The target was a bacterial DUF218 domain-containing protein.

Target sequence: MVLGNTVAPDGKPSPRLAARLDRAYDCYAAARCRVLFVSGGVDPAGHDEAAVMRDYLIARGVPADRVVADSLGNDSWATARHASAYMREHGYASATAITQYFHVPRTMLALRRHGVQQVGGASPRYAEARDLYSILRELPAIAWYALRPL

Starting minibinder sequence: DDDDEDEKLEMYWKVELSGGISVQIEIYRNKDSGRRKLVLYVRRNGERLMKVEMTPDGMEIDVDDEDDFPVSKDDLEDFKNEMKEAQDMIRKAQ

Predicted complex (target, then binder):
């Protein structure tokens, strides 16, 4: 599962989004991922983030029937609701979150709250201390996802 | 009462940062009520620098020494305010 991010004004993925899509491609090419679920909203310029992500992966060589685009993924909770529904419908039991590492906890939590029991995400073993504040800024969202009504 | 004995760990996440700093996040769920609790620890070389505990009913933030905490005082205050806003939103959503 790949979450949306900044799309450049020309409608191409930002370098950070492209790096995430390349990691998703690597997962697929290594046969560790069977389907790539890409999710995002529509940016202020009218770009459908999920469509941009899908087109990127197809251009890399992922078969079109192995990329699922969710254009209604306006936040991680909505993405998790849509991804979990897709997984139940098609019999998938596990998901891997491909996002910025300090967003992994809220994304995993959102998926677990929607019934996905086997959730993984990429976290570095070590990171720089300057990231501490970015991690702390995640905690309000983690709290909301943990404690909100479903 | 005995509700604390019925809590099950639902989520665990930890990262090690440079300078011996670590961040640990835990989510517990009470099996009888279904209510969840969030716990966060920030440590340096195994010693606690901060603990956050939040439930739908309330929140505690315990910073052992604000002058020695590894973010600026302004950033720490912003964090506390954002957590208070999240607690208020959670309480209202119950």

None of these binders was made or assayed, so every structure and binding effect below is a prediction.

Asp75→Ala, in the binder's second helix, left an equally good predicted binder. Alanine still rested against target Tyr133, suggesting that this contact did not need a carboxylate. The starting design was retained.

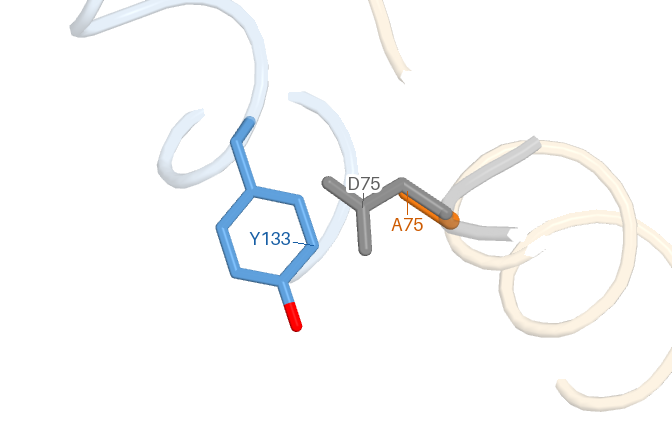
Asp75→Ala beside target Tyr133, with the old side chain in gray, the new one in orange and target residues in blue. Each close-up shows one of several predicted models, with close polar atoms joined by dashes; only those that persist from model to model count as bonds in the text.

Pro56→Met in a loop, with Phe79→Lys in the second helix, was expected to lower affinity sharply. Methionine kept proline's contact with target Leu147. Phe79 had packed against target Leu136 and Leu139, whereas lysine lost Leu139 and hydrogen-bonded to Tyr133. Placing a charge among leucines was a plausible cause, although neither change was tried alone.

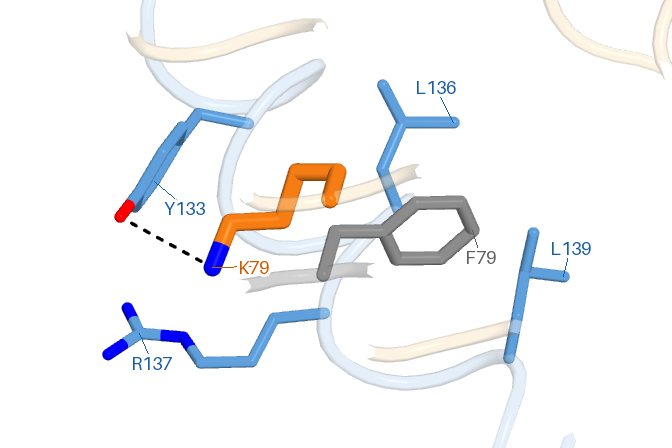
Phe79→Lys with target Tyr133, Leu136, Arg137 and Leu139.

Leu17→Tyr in the first strand, with Asp78→Asn in the second helix, rendered the binder neither more nor less potent in the prediction. Leucine had touched target Ala127, Ala129, Leu132 and Ile135; tyrosine kept Ile135 and reached Tyr101. Binder Ser18 lost its hydrogen bonds to the target backbone, while Asn78 gained one to target Tyr133, so gains may have offset losses.

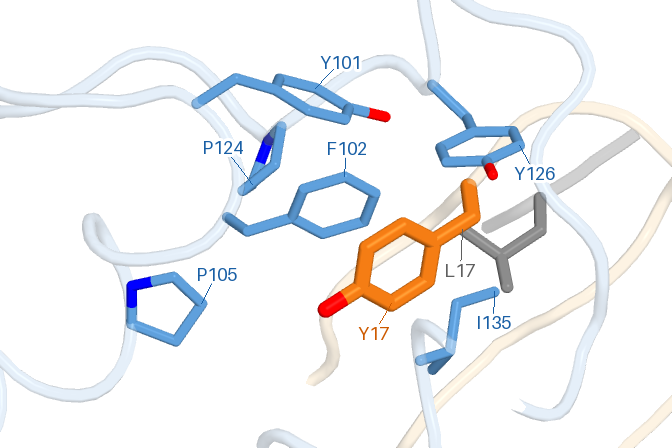
Leu17→Tyr with target Tyr101 and Ile135, the old binder superimposed on the new pose.

Val15→Tyr, in the first strand, left predicted binding about as strong as before. Valine had only grazed the target, while tyrosine lay against its Tyr101, Phe102, Pro105 and Ile135 and hydrogen-bonded to the Phe102 backbone. The added contacts brought no clear benefit, and the change was not kept.

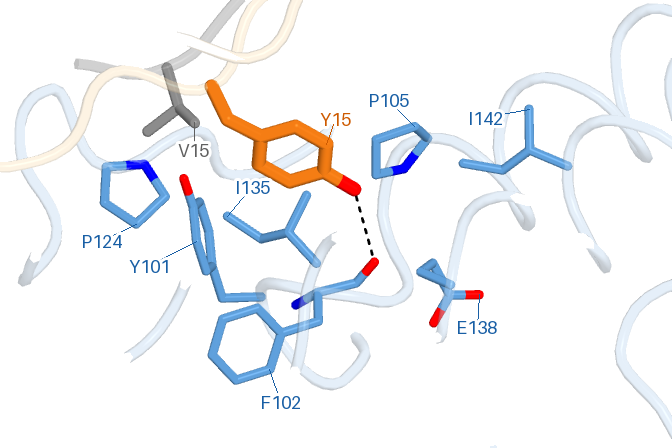
Val15→Tyr among target Tyr101, Phe102, Pro105 and Ile135.

Glu82→Asp, in the second helix, was expected to leave affinity intact. Glutamate had brushed target Arg137 and Pro140, and the shorter aspartate brushed only Pro140, so little was given up.

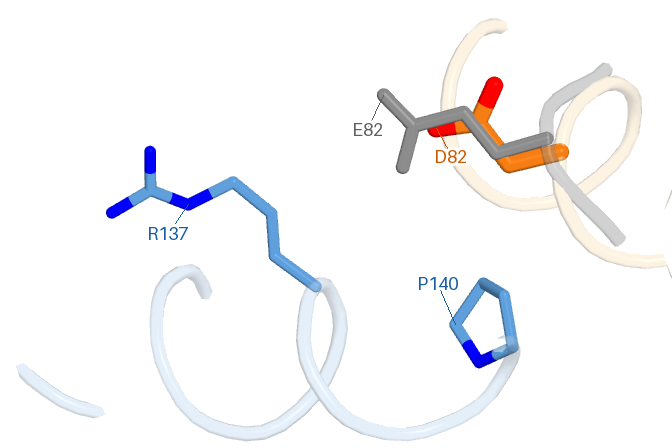
Glu82→Asp near target Arg137 and Pro140.

Pro70→Ser and Val71→Ser, both in a binder loop, made little difference to computed potency. Both original residues had packed against target Leu132, and valine also against Tyr133, but neither serine held a stable contact. The binder shifted, and new first-strand contacts with target Tyr101, Pro105 and Arg112 may have compensated.

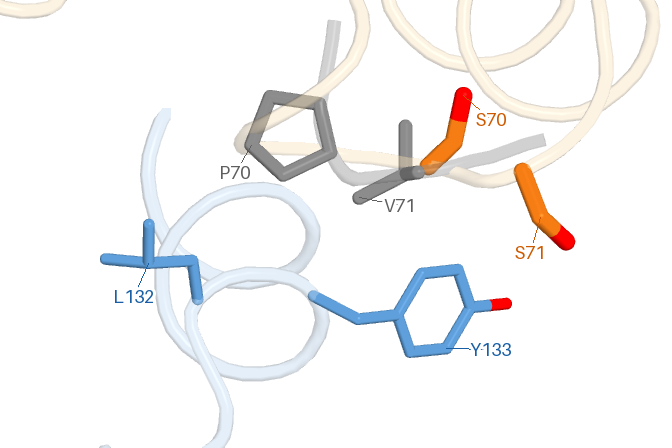
Pro70→Ser and Val71→Ser near target Leu132 and Tyr133.

Ser18→Asp in the first strand, combined with Asp75→Ala, gave a binder of similar predicted strength. Aspartate preserved serine's backbone pairing with target Ala127 and touched Ala129 instead of hydrogen-bonding to it. Ala75 again rested on target Tyr133.

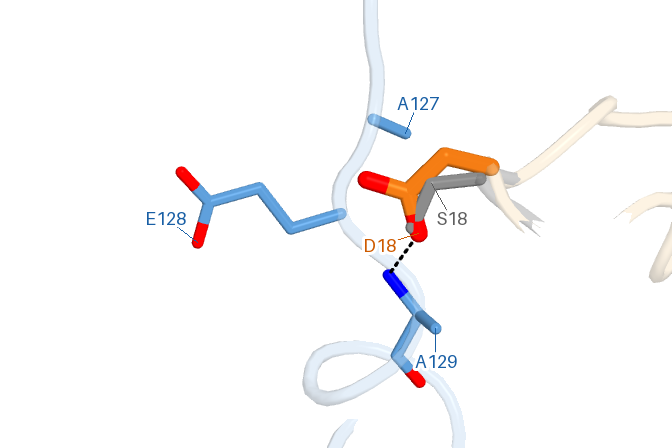
Ser18→Asp alongside target Ala127, Glu128 and Ala129.

Ser18→Arg was expected to lower affinity. Serine's hydrogen bonds to the backbone of target Ala127 and Ala129 disappeared, and arginine made no lasting contact in their place. The long, positively charged side chain apparently suited this loop less well than a short polar one. The starting sequence remained the best design so far.

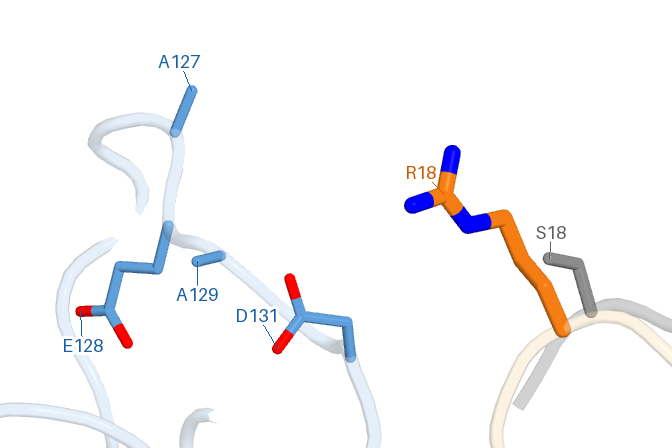
Ser18→Arg near target Ala127, Glu128, Ala129 and Asp131.

Ile27→Val, in the second strand, rendered the binder more potent in the prediction. Both side chains packed against target Leu109 and Ala146, so the contacts did not explain the gain. Valine, shorter by one carbon and still well suited to a strand, may have fitted more comfortably. This variant became the best design so far.

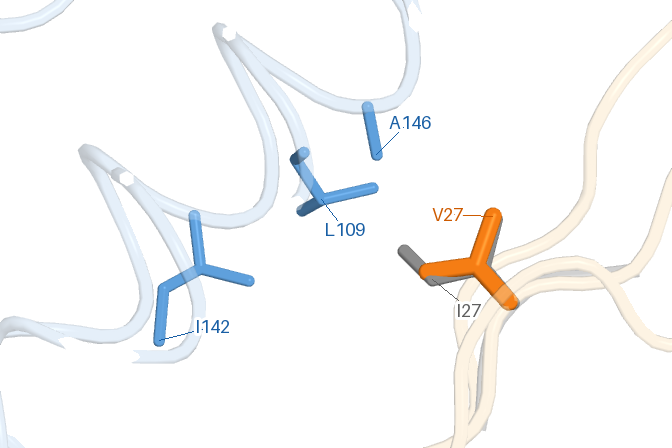
Ile27→Val with target Leu109, Ile142 and Ala146.

Glu10→Arg and Glu16→Lys, both in the first strand, left an equally good predicted binder. Backbone hydrogen bonds from Glu10 to target Arg112 and from Glu16 to target Ala127 gave way to glancing contacts. The contacts did not show why these charge reversals were tolerated, and neither was kept.

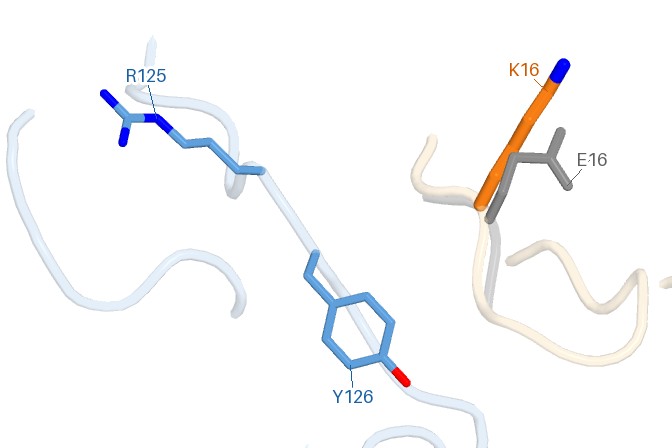
Glu16→Lys beside target Arg125 and Tyr126.

Val15→Gln with Asp75→Glu was expected to raise affinity. Glutamine kept the contact that valine now made with target Tyr101 and added a hydrogen bond to the Pro124 backbone, although binder Trp13 lost one to target Ser123. Glu75 packed against target Tyr133 as aspartate had. An amide reaching the loop backbone could account for the gain, but the changes were not separated. Both joined Val27 in the best design so far.

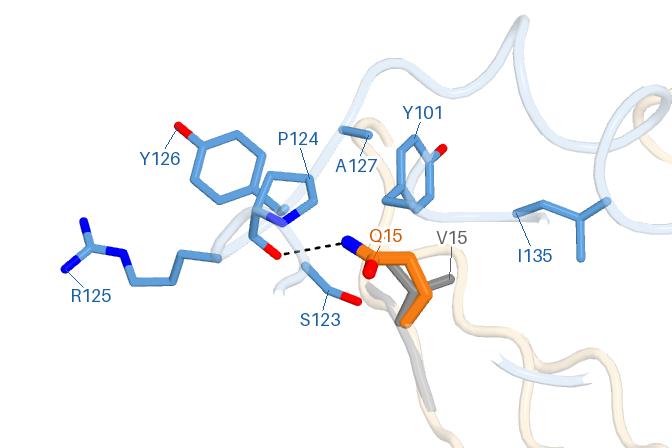
Val15→Gln with target Tyr101, Ser123 and Pro124.

Leu17→Lys with Val52→Pro rendered the binder far less potent in the prediction. Lysine touched target Tyr101 and Ile135 but gave up leucine's contacts with Ala127 through Ala129 and with Leu132. Proline, in the fourth strand, lost valine's contact with target Leu139. Either a charge on a hydrophobic patch or a proline interrupting the sheet's hydrogen bonding could have been responsible.

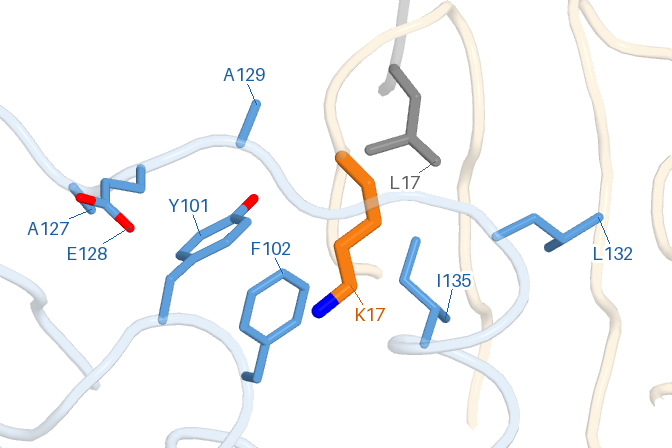
Leu17→Lys with target Tyr101, Ala129, Leu132 and Ile135.

Leu17→Gly alone left a much weaker predicted binder. Leucine's packing against the target loop, Leu132 and Ile135 dwindled to faint contacts. Binder Trp13 also lost target Ile135, and Gln15 lost its bond to target Pro124. Given the earlier tolerance of tyrosine, position 17 appeared to need a bulky, largely nonpolar side chain to seat the strand.

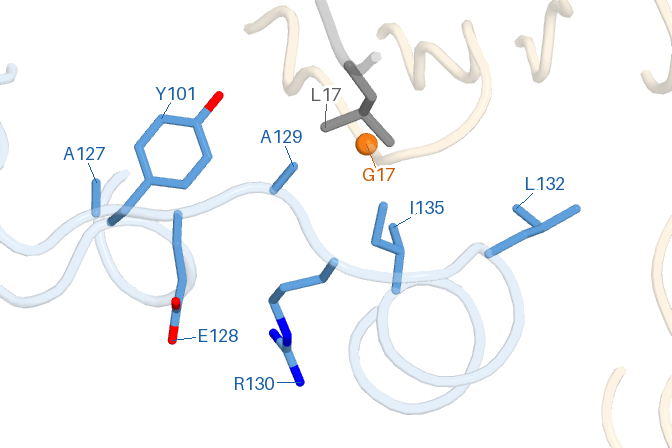
Leu17→Gly with target Ala127, Ala129, Leu132 and Ile135.

Glu16→Asn with Ser18→Asp was expected to raise affinity. Both positions kept their backbone pairing with target Ala127, and Asn16 still packed against Tyr126, while position 18 lost its hydrogen bond to Ala129. The contacts offered no clear reason for the gain. Ser18→Asp had been neutral in a different combination, so the credit could not be assigned. Both changes were carried into the best design so far.

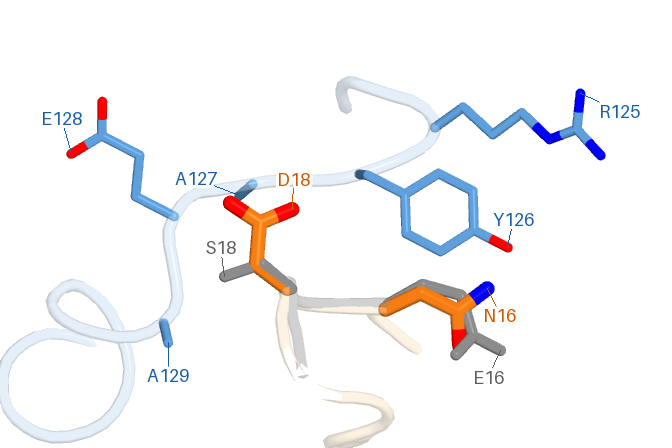
Glu16→Asn and Ser18→Asp along target Tyr126, Ala127, Glu128 and Ala129.

Glu82→Asp, tried again in this background, rendered the binder neither more nor less potent in the prediction. Glutamate now formed a salt bridge with target Arg137, which the shorter aspartate lost, only skimming Pro140. The bridge therefore seemed to contribute little.

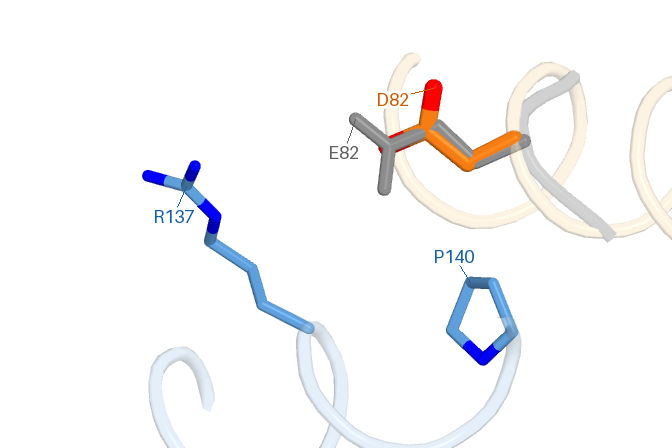
Glu82→Asp near target Arg137 and Pro140.

Met11→Phe in the first strand, with Ile90→Val in the second helix, left predicted binding essentially unchanged. Phenylalanine covered target Pro105, Met108 and Leu109 as methionine had. Valine kept target Trp144 and Leu147 but lost Ala143, and binder Trp13 lost contact with target Tyr101, Phe102 and Ile135. Both sites stayed hydrophobic, which may explain the tolerance. Neither change was kept.

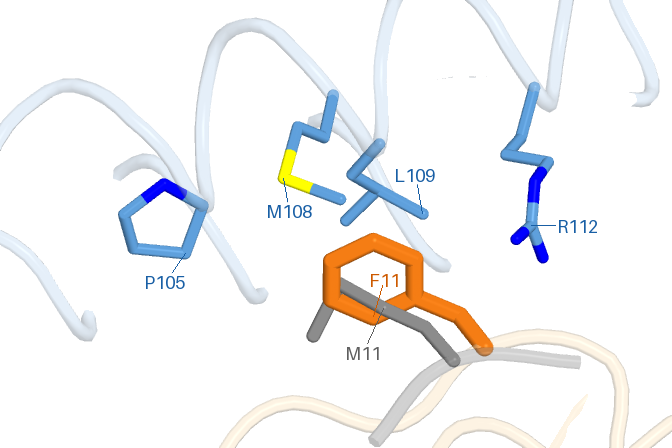
Met11→Phe with target Pro105, Met108, Leu109 and Arg112.

Asp18→Gly with Lys92→Ala was expected to lower affinity greatly. Glycine lost the backbone pairing with target Ala127, and binder Trp13 and Gln15 lost contacts nearby. Position 92, in the second helix, had no stable target contact before or after. A more flexible first strand was thus the likelier cause, although the glycine change was not isolated.

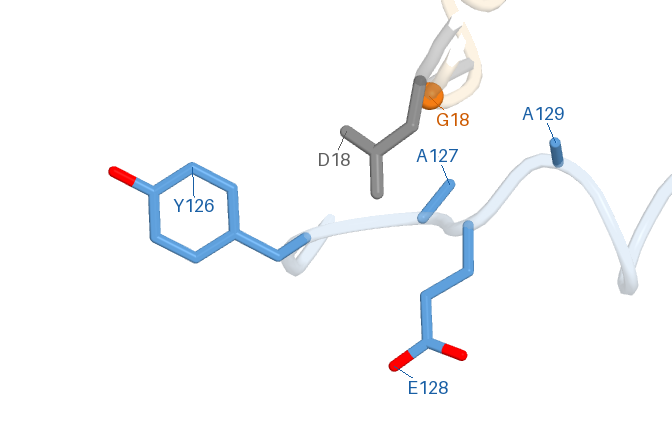
Asp18→Gly beside target Tyr126, Ala127, Glu128 and Ala129.

The best design overall carried Val15→Gln, Glu16→Asn, Ser18→Asp, Ile27→Val and Asp75→Glu. It had a confidently modelled interface and was predicted to bind far better than the starting design.

Final sequence: DDDDEDEKLEMYWKQNLDGGISVQIEVYRNKDSGRRKLVLYVRRNGERLMKVEMTPDGMEIDVDDEDDFPVSKDELEDFKNEMKEAQDMIRKAQ

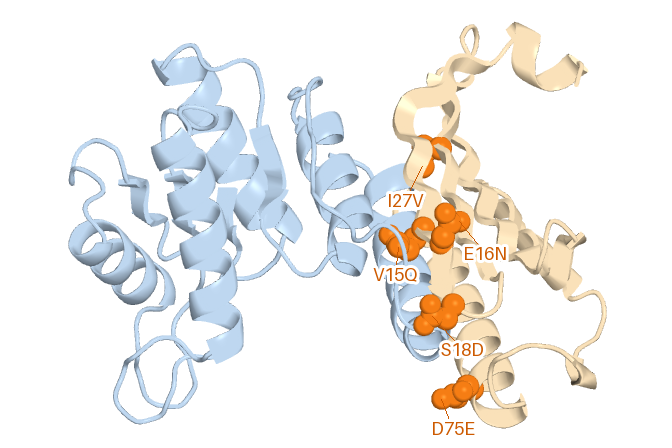
The final complex, with the target in pale blue, the binder in pale orange and side chains that differ from the start as orange spheres.

Taken together, the predictions favored hydrophobic coverage of the target's helical surface from Leu132 to Leu147. Binder Ile25, Leu38, Leu40, Val52, Phe79 and Met83 surrounded target Leu139, while Met54 and Ile90 covered Ala143 and Leu147, although most of these positions were never varied. Met11 and Trp13 covered the patch around target Pro105, and valine was preferred to isoleucine at position 27, facing Leu109 and Ala146.

Along the target loop from Pro124 to Ala129, the predictions favored backbone pairing with Ala127, a bulky nonpolar residue at binder position 17 and a short polar one at 18. Gln15, Asn16, Asp18 and Glu75 were favored as parts of paired changes, while positions 70, 71 and 82 were tolerant. The predictions argued against glycine at 17 and arginine at 18 and, less certainly because other changes accompanied them, against glycine at 18, lysine at 17 or 79 and proline at 52.